Mutations in a nanobody designed against TsaE

The target is TsaE from Alphaproteobacteria, a protein involved in making the tRNA modification threonylcarbamoyladenosine. The site is a mostly helical surface, bordered by loops that carry several aspartates and by the end of the chain.

Target sequence: MIACQLYDICLAECELEDEQATTALGKQLEPWLDVGDLIGLEGEMGAGKSVLARGLITSAMRRSDQPDADIPSPTYTLVQHYPRLSPDPDQARQDDEPCMIWHVDLWRIDTPEDVLEFGLEEAMAAKGDAICVIEWISKLGAFLPPHGLLISLTGAPANDHRKARFLVTSGYESYWRNMLGNAGILA

Starting nanobody (VHH) sequence: QVQLVESGGGLVQAGGSLRLSCAASGFTGPITAVHWYRQAPGKEREWVAAIALLIPITHYADSVKGRFTISRDNAKNTVYLQMNSLKPEDTAVYYCNVAVGPGGRRTSDYWGQGTQVTVSA

A model of the two together, with the target as the first chain:
């Protein structure tokens, strides 16, 4: 049995008609993420993982001091960090916890142990102080934590249409149902 | 500063239609979802419908599926609830709601004043 079988509960599906919709999904989700959250992205090359990730990061960056900064792909650098401030601009509270978004692409990782060299295991911890958005998250194998939300993207070969499936583990179903409900993905 | 204003309520006979509006103002960040709730006298507030604004995802309570349609205008400042085939049990004050803030436990809820819908037999 492989580690990704733990993410066997599908909470929702949504249809993404084009790349703009995939970007919009990332922007739709970002305001509802908490510090310590983990978003895993799955799908074949070209399925829209990096498009979704950039949408999410773009939403977070709009509130930073560098709202228009480039969001380069981390495929070769493995990780990029982005500042994230409170998603509620009407409530610029001093107690809103700033954090870093770790945008990670594991496509080039050969063994799961390689992630120990750049602190990903600590960053992904449920009590961690970051939000992690990880492309090719199944590469973690046994290091895949149980508290994440996995978004599986599958494409229709004839067009830009994609389907997003939202997968969780049994221990975290209620948490992610609440988040997806707030985000408008679920009722 | 932040304001949600419902309109379009009224008295209608069973089988009739009404269109409710929810106008949002004073929000400085993006609104990602809008919900409609209703509350009949002596009853708890009941969720009716929701719309995600960045992707076109709509949701409905089973009691209104097929009769009610939630939609938005292109400017994203107004959300509509089209109510068809109205029944006396749809009689309630209808509220729009926006939640804002980080996920988890720190949501701020904004509510409109409500608009009365009365469906006579």
């Amino acid at each position: 049995m492989i580690a990704c079988q733990l993410y066997d509960i599908c909470l929702a599906e949504c249809e993404l008609e084009d790349e703009q919709a995939t970007t919009a999904l990332g922007k739709q989700l970002e305001p509802w993420l908490d510090v310590g959250d983990l978003i895993g992205l799955e799908g074949e090359m070209g399925a829209g993982k990096s498009v979704l990730a950039r949408g999410l990061i773009t939403s977070a960056m709009r509130r930073s001091d560098q709202p228009d900064a480039d969001i380069p792909s981390p495929t070769y650098t493995l990780v990029q960090h982005y500042p994230r401030l409170s998603p509620d601009p009407d409530q610029a509270r001093q107690d809103d916890e700033p954090c870093m978004i770790w945008h990670v692409d594991l496509w080039r990782i050969d063994t799961p142990e390689d992630v120990l060299e750049f602190g990903l295991e600590e960053a992904m911890a449920a009590k961690g102080d970051a939000i992690c958005v990880i492309e090719w998250i199944s590469k973690l194998g046994a290091f895949l934590p149980p508290h994440g939300l996995l978004i599986s993207l599958t494409g229709a070969p004839a067009n830009d249409h994609r389907k997003a499936r939202f997968l969780v583990t049994s221990g975290y179903e209620s948490y992610w149902r609440n988040m997806l409900g707030n985000a408008g993905i679920l009722a | 500063q932040v304001q949600l204003v419902e309109s379009g309520g009224g008295l209608v006979q069973a089988g009739g239609s009404l269109r409710l509006s929810c106008a949002a103002s004073g929000f400085t960040g993006p609104i990602t979802a809008v919900h409609w709730y209703r509350q009949a006298p002596g009853k708890e507030r009941e969720w009716v419908a929701a719309i995600a604004l960045l992707i076109p995802i709509t949701h409905y309570a089973d009691s209104v599926k097929g009769r009610f349609t939630i939609s938005r205008d292109n400017a994203k400042n107004t959300v509509y609830l089209q109510m068809n085939s109205l029944k006396p049990e749809d009689t309630a004050v209808y509220y729009c709601n926006v939640a804002v803030g980080p996920g988890g436990r720190r949501t701020s809820d904004y509510w409109g004043q409500g608009t009365q819908v009365t469906v006579s037999a």

Numbering runs sequentially along each chain and follows no antibody scheme. All structures and binding effects described here come from computation, not experiment.

In the starting model, the nanobody's CDR1 residue Thr32 hydrogen-bonds to target Gln28 and Trp32. From CDR2, Leu54 and Ile55 lie along the helix carrying Gln28, while Ala52, Ile57 and His59 join framework Trp47 against the target's tail, Gly184 to Ala187. CDR3 meets target Trp32 through Ala99, Gly103 and Thr107, and target Pro87 through Pro102. Each candidate is made from, and compared with, the current lead, which at first is this design.

1. Thr32→His and Ala33→Tyr, made together in CDR1, are predicted to be strongly deleterious. The threonine bonds to target Gln28 and Trp32, and the alanine just reaches Gln28 and the stretch from Asn182 to Gly184. The candidate cannot be placed reliably on the target. Two rings may be too much for this space, though neither mutation can be blamed alone.

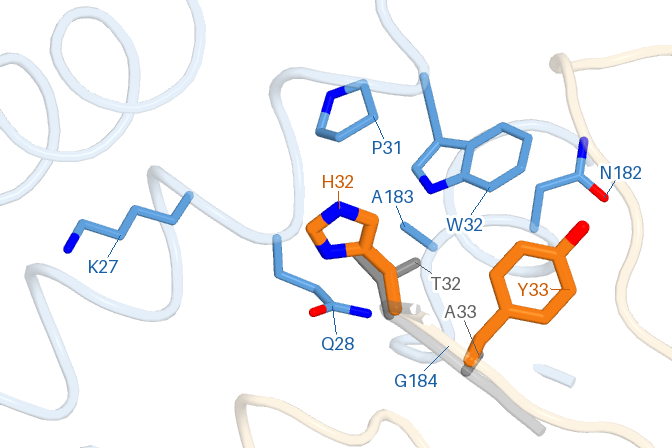
Thr32→His and Ala33→Tyr near target Gln28, Trp32 and Asn182 to Gly184, with old side chains gray, new ones orange and target residues blue. These views use one predicted model apiece and draw its polar contacts as dashes; the text follows the consensus of the predictions, so the two can differ.

2. Gly104→Tyr in CDR3 comes out behind in the prediction. The glycine only grazes target Trp32, Asp34 and Asn178, and with tyrosine the model finds no dependable binding arrangement. The loop may need glycine's small size or its backbone freedom.

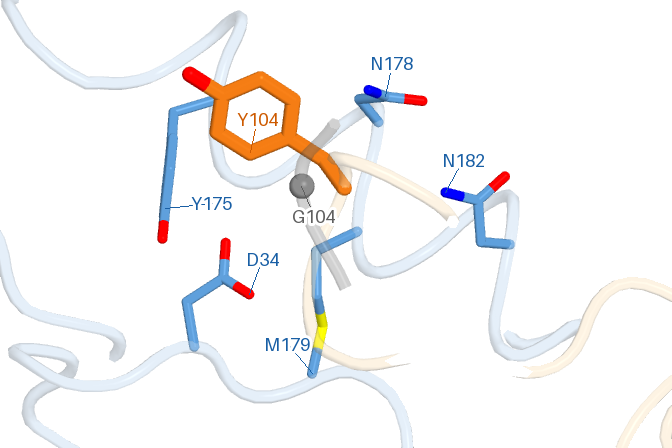
Gly104→Tyr with target Asp34, Tyr175, Asn178, Met179 and Asn182.

3. With Ile55→Val in CDR2, the nanobody is predicted to bind better. Isoleucine rests against target Leu25 and Gln28, whereas valine contacts Ala24 and Leu25 and hydrogen-bonds to Gln28 through its backbone. Removing one carbon plausibly lets the loop settle against the helix while keeping a hydrophobic contact. This candidate becomes the current lead.

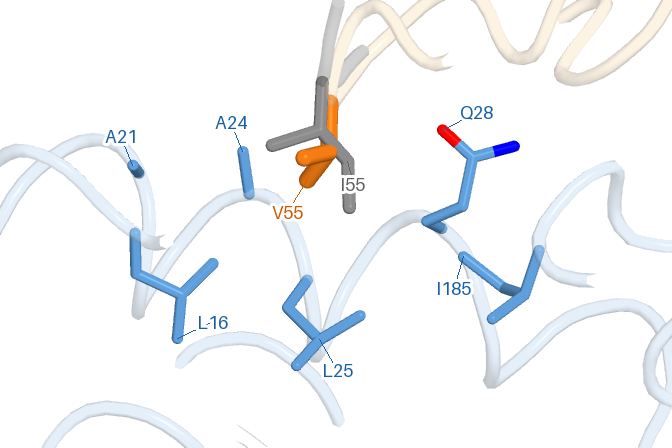
Ile55→Val with target Ala24, Leu25, Gln28 and their neighbours.

4. Tyr110→Thr, at the end of CDR3, falls far behind in the prediction. The tyrosine makes only a glancing contact with target Gln91, yet the threonine variant has no trustworthy docked position. That contact hardly explains the loss; perhaps the ring supports CDR3 from within the nanobody.

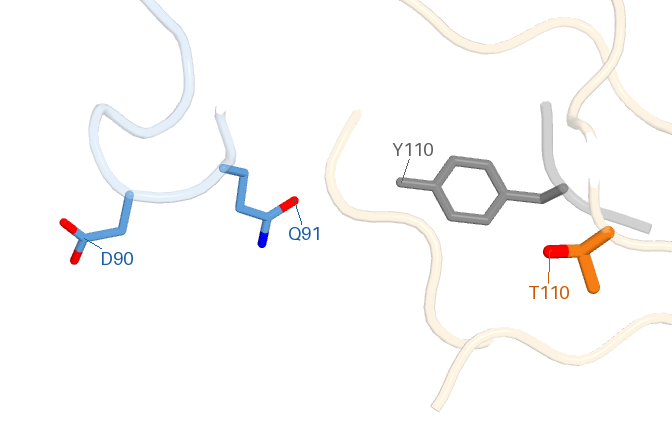
Tyr110→Thr with target Asp90 and Gln91.

5. Gly26→Ala in CDR1 is predicted to be beneficial. The glycine brushes target Gln91 and the alanine has no consistent target contact, so the effect looks indirect. Elsewhere, binder Ala33 now touches target Ala183, binder His35 bonds to the backbone of Asn182, and binder Pro102 meets Asp34. Binder Arg105 also loses its proximity to the like-charged target Arg93. A less flexible CDR1 may adjust how the nanobody sits. Ala26 is carried forward.

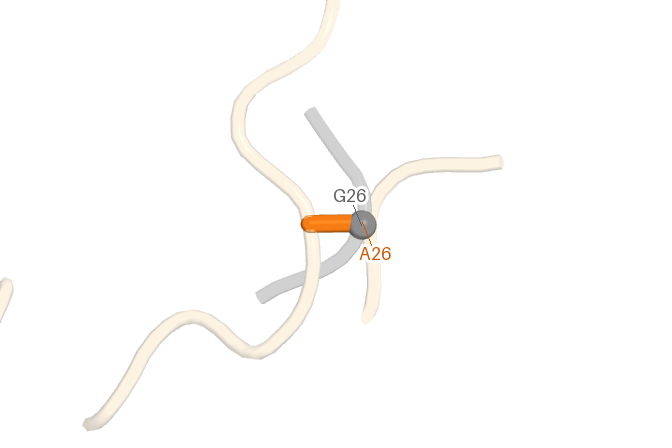
Gly26→Ala, with no target residue close enough to be drawn.

6. The pairing of Leu53→Gly in CDR2 with Gly101→Lys in CDR3 is predicted to bind much worse. The original residues lightly touch target Gln28 and Trp32, respectively, and no reliable complex emerges for the candidate. A loosened CDR2 or a long, charged side chain beside the tryptophan could be responsible, but the two effects cannot be separated.

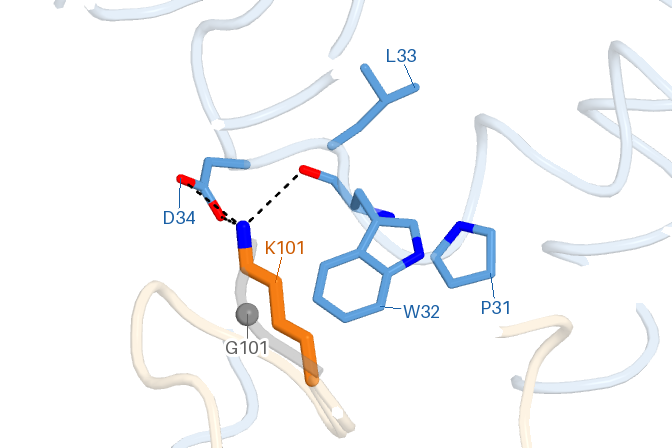
Gly101→Lys with target Pro31, Trp32, Leu33 and Asp34.

7. For Ala99→Val in CDR3, the prediction is strongly deleterious. In the current lead the alanine is only just in contact with target Trp32, and with valine the nanobody's placement becomes uncertain. Valine branches right beside the backbone, which may crowd the base of the loop.

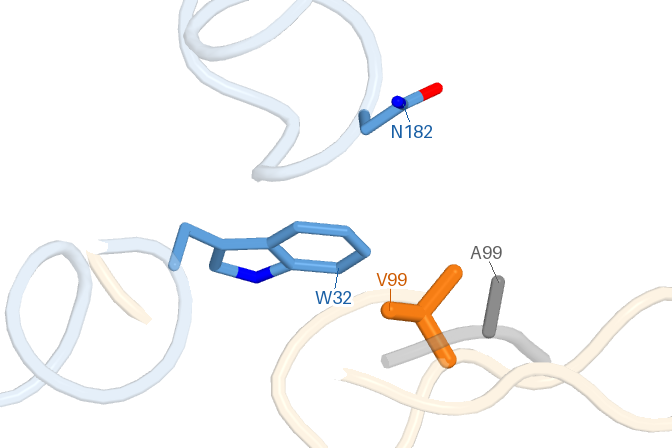
Ala99→Val, with the variant laid onto the earlier design's pose, beside target Trp32 and Asn182.

8. Gly101→Pro and Pro102→Ser, which move the CDR3 proline back one position, come out ahead in the prediction. Where glycine skimmed target Trp32, Pro101 lies against Pro31, Trp32 and Pro87, a nonpolar patch well suited to its ring. Position 102 gives up target Asp34 for light contact with Asp88 and Gln91. Further along, binder Arg105 gains a salt bridge to target Asp37, a hydrogen bond to Tyr175 and a backbone bond to Asp34, although the contacts recently gained by binder Ala33 and His35 disappear. The pair appears to reshape the loop, and both mutations enter the current lead.

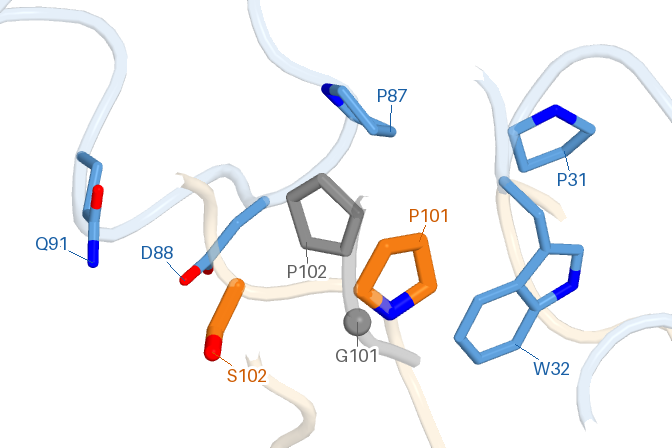
Gly101→Pro and Pro102→Ser, with the old binder laid onto the new pose, beside target Pro31, Trp32, Pro87, Asp88 and Gln91.

9. Ala52→Val in CDR2 is predicted to bind far worse. Valine keeps the alanine's contact with target Gly184 and also reaches Gln28. However, binder Val55 loses its packing against Gln28, binder Ile57 leaves Cys14, and binder Arg105 loses its backbone bond to Asp34. The extra bulk seems to displace its neighbours, and a new salt bridge from binder Arg106 to target Asp96 does not compensate.

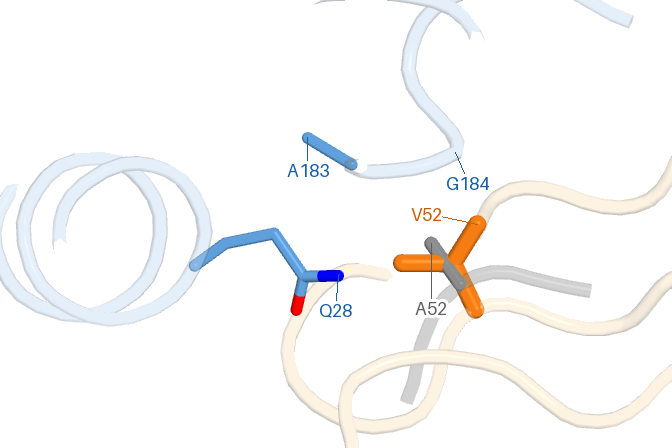
Ala52→Val with target Gln28, Ala183 and Gly184.

10. Ser102→Ile in CDR3 is predicted to be neutral. Isoleucine makes fuller contact with target Asp88 and Gln91 than serine does, but a hydrocarbon probably gains little against such polar partners. The current lead keeps serine.

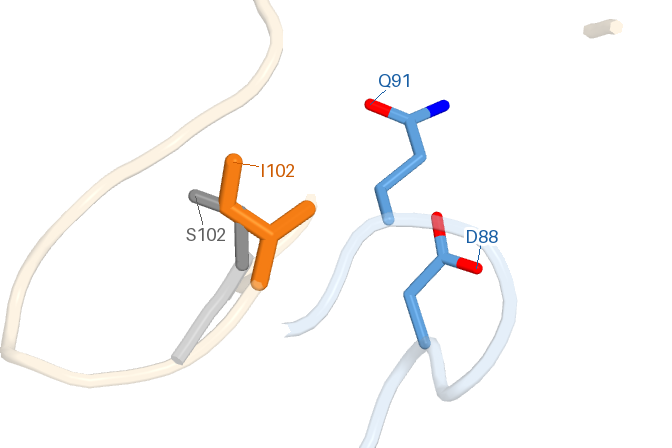
Ser102→Ile with target Asp88 and Gln91.

11. Leu54→Val in CDR2 puts the candidate far behind in the prediction. Leucine spans target Lys27 and Gln28; valine keeps Gln28 and the backbone bond to it, but exchanges Lys27 for Ala24. Binder Thr32 meanwhile loses its backbone bond to Gln28 and its contact with Pro31. Leucine's longer reach may help hold both CDR1 and CDR2 in register on this helix.

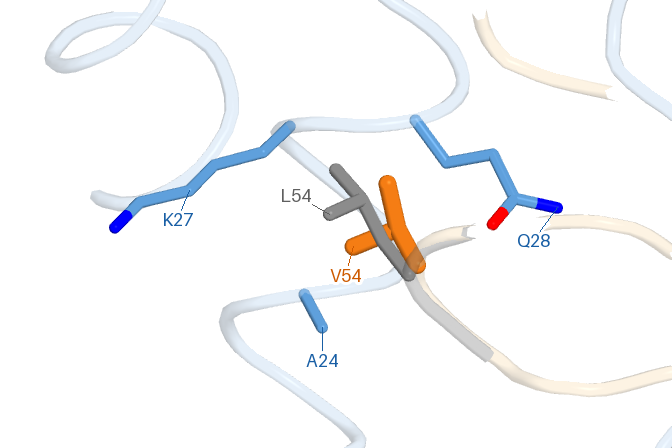
Leu54→Val with target Ala24, Lys27 and Gln28.

12. Ala99→Asn in CDR3 leaves predicted binding about the same. Both side chains sit at the edge of target Trp32. Binder Pro30 picks up target Pro31, while binder Arg105 drops its backbone bond to Asp34. Since asparagine is tolerated, valine's earlier difficulty may lie in its branching more than its size, though CDR3 has changed in between. Alanine stays.

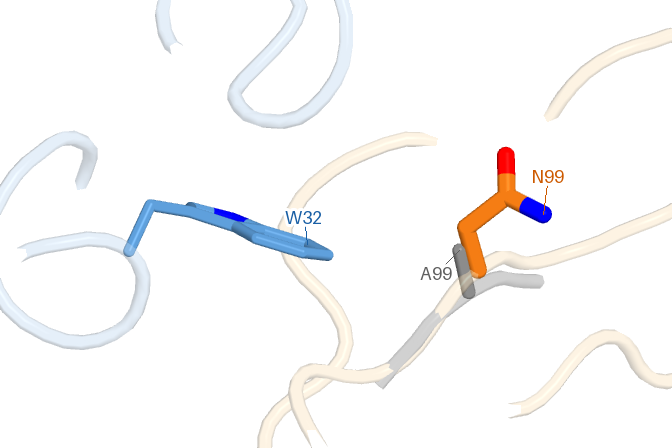
Ala99→Asn with target Trp32.

13. Together, Ala33→Gly in CDR1 and Thr107→Pro in CDR3 are predicted to be highly deleterious. Glycine loses the alanine's faint contacts with target Asn182 to Gly184, while proline still touches Trp32, as threonine does. Binder Arg105 loses its salt bridge to target Asp37, its backbone bond to Asp34 and its packing against Tyr175. Proline may distort that part of CDR3, but the glycine could contribute too.

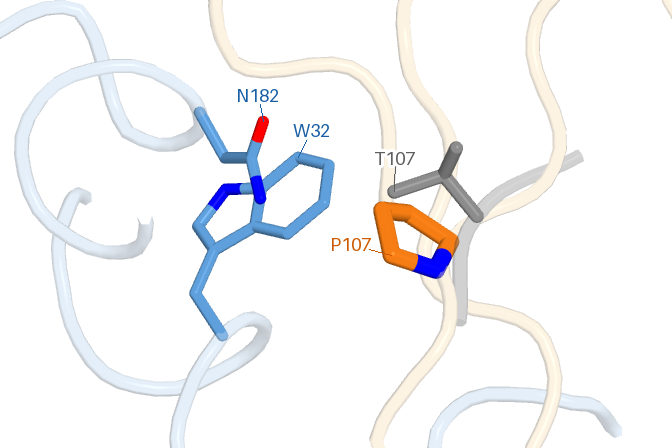
Thr107→Pro with target Trp32 and Asn182.

14. The CDR3 mutation Pro101→Thr is predicted to weaken binding. Threonine retains target Pro31 and Trp32 but no longer reaches Pro87. New hydrogen bonds, including one between the backbones of binder Gly104 and target Leu33, do not make up the difference. The cost may come from losing proline's ring shape and its restraint on the loop.

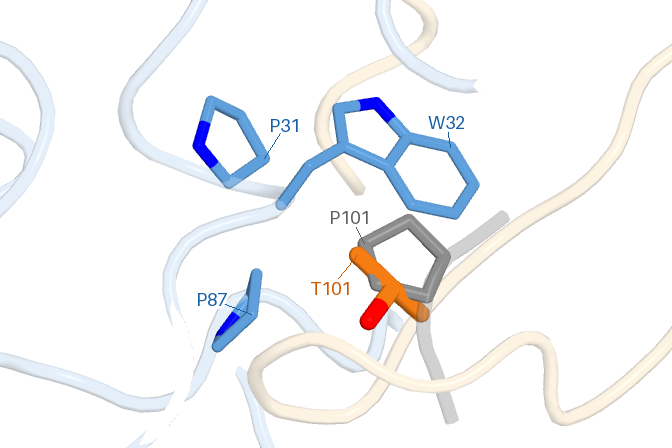
Pro101→Thr with target Pro31, Trp32 and Pro87.

15. The CDR3 mutation Thr107→Lys is predicted to be beneficial. Lysine preserves the contact with target Trp32, and its long, positively charged side chain is generally a good partner for an indole ring. The new contacts appear elsewhere: binder Thr32 bonds to the backbone of target Ala183, and the backbones of binder Val55 and Gly104 bond to Gln28 and Asp34, respectively. This suggests better seating across the interface, and Lys107 joins the current lead.

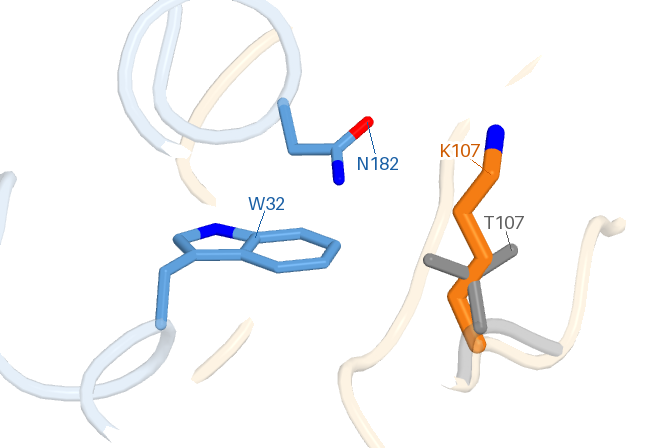
Thr107→Lys with target Trp32 and Asn182.

16. With Pro101→Ile in CDR3, predicted binding is much worse. Isoleucine touches the same target residues as proline: Pro31, Trp32 and Pro87. Yet binder Ala99 loses target Trp32, and binder Thr32 leaves Pro31 and switches its hydrogen bond from the backbone of Ala183 to that of Asn182. Taken with the threonine result, this suggests that covering the patch is not enough without proline's compact, constrained geometry.

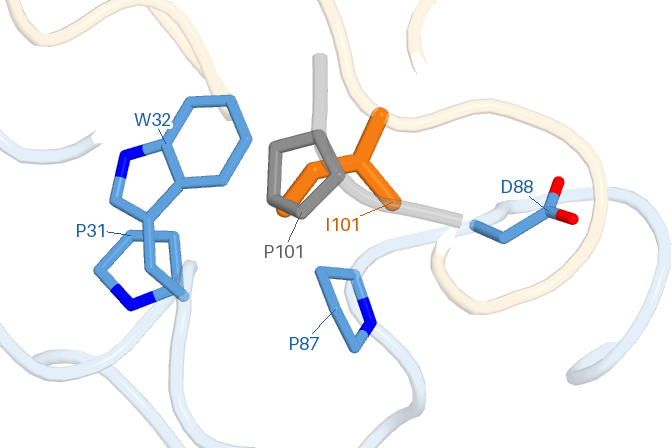
Pro101→Ile with target Pro31, Trp32, Pro87 and Asp88.

17. Val55→Asn in CDR2 comes out behind in the prediction. Valine sits among target Ala24, Leu25 and Gln28, whereas asparagine turns to Ala21 and bonds to its backbone. Binder positions 32, 54 and 55 all lose their backbone bonds to Gln28. A polar amide appears to suit this largely hydrophobic spot poorly, and valine is retained.

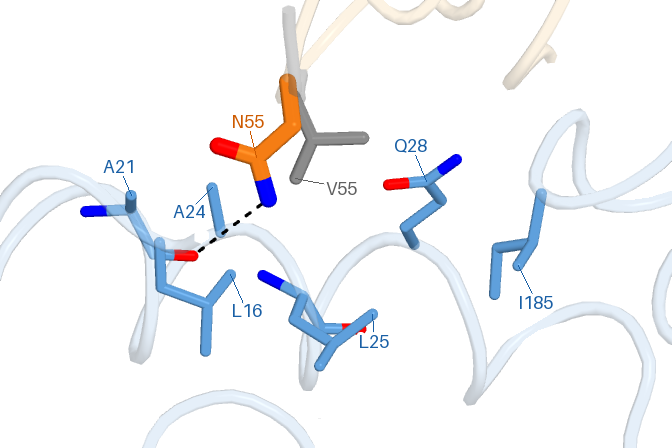
Val55→Asn with target Ala21, Ala24, Leu25 and Gln28.

The best design overall is candidate 15, which carries Gly26→Ala, Ile55→Val, Gly101→Pro, Pro102→Ser and Thr107→Lys. It is predicted to bind far better than the starting nanobody, and its interface is modelled with confidence.

Final sequence: QVQLVESGGGLVQAGGSLRLSCAASAFTGPITAVHWYRQAPGKEREWVAAIALLVPITHYADSVKGRFTISRDNAKNTVYLQMNSLKPEDTAVYYCNVAVPSGGRRKSDYWGQGTQVTVSA

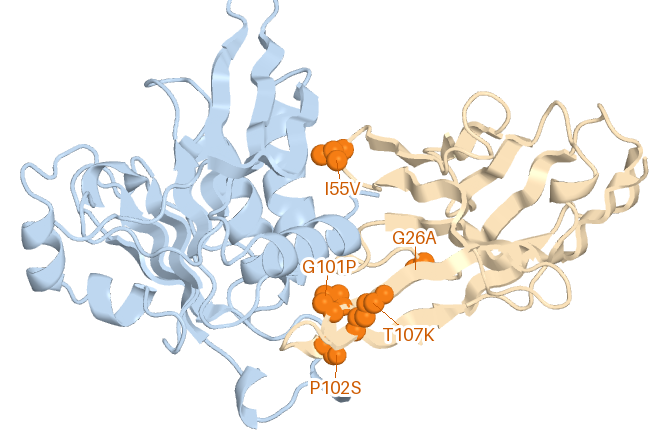
The whole final complex, with the target pale blue, the binder pale orange and the side chains that differ from the start as orange spheres.

The predictions favor a binder that holds target Gln28 with backbone hydrogen bonds and surrounds target Trp32 with closely fitting side chains. Along the Gln28 helix, that means binder Thr32, the reach of leucine at 54 and a compact hydrophobic valine at 55. Around Trp32, they favor proline at binder position 101 and lysine at 107, with alanine or asparagine at 99. In the final model, binder Arg105 pairs with target Asp34 and Asp37, binder Arg106 pairs with Asp96, and binder Trp47, Ile57 and His59 hold the target's tail, although none of these is tested by mutation. At the periphery, the predictions prefer alanine at binder position 26 and tyrosine at 110, and accept serine or isoleucine at 102.

They disfavor valine at binder positions 52, 54 and 99, a polar amide at 55, a large ring at 104, and threonine or isoleucine in place of Pro101. On this target, an added local contact is not expected to help if it disturbs how the loops sit around Gln28 and Trp32.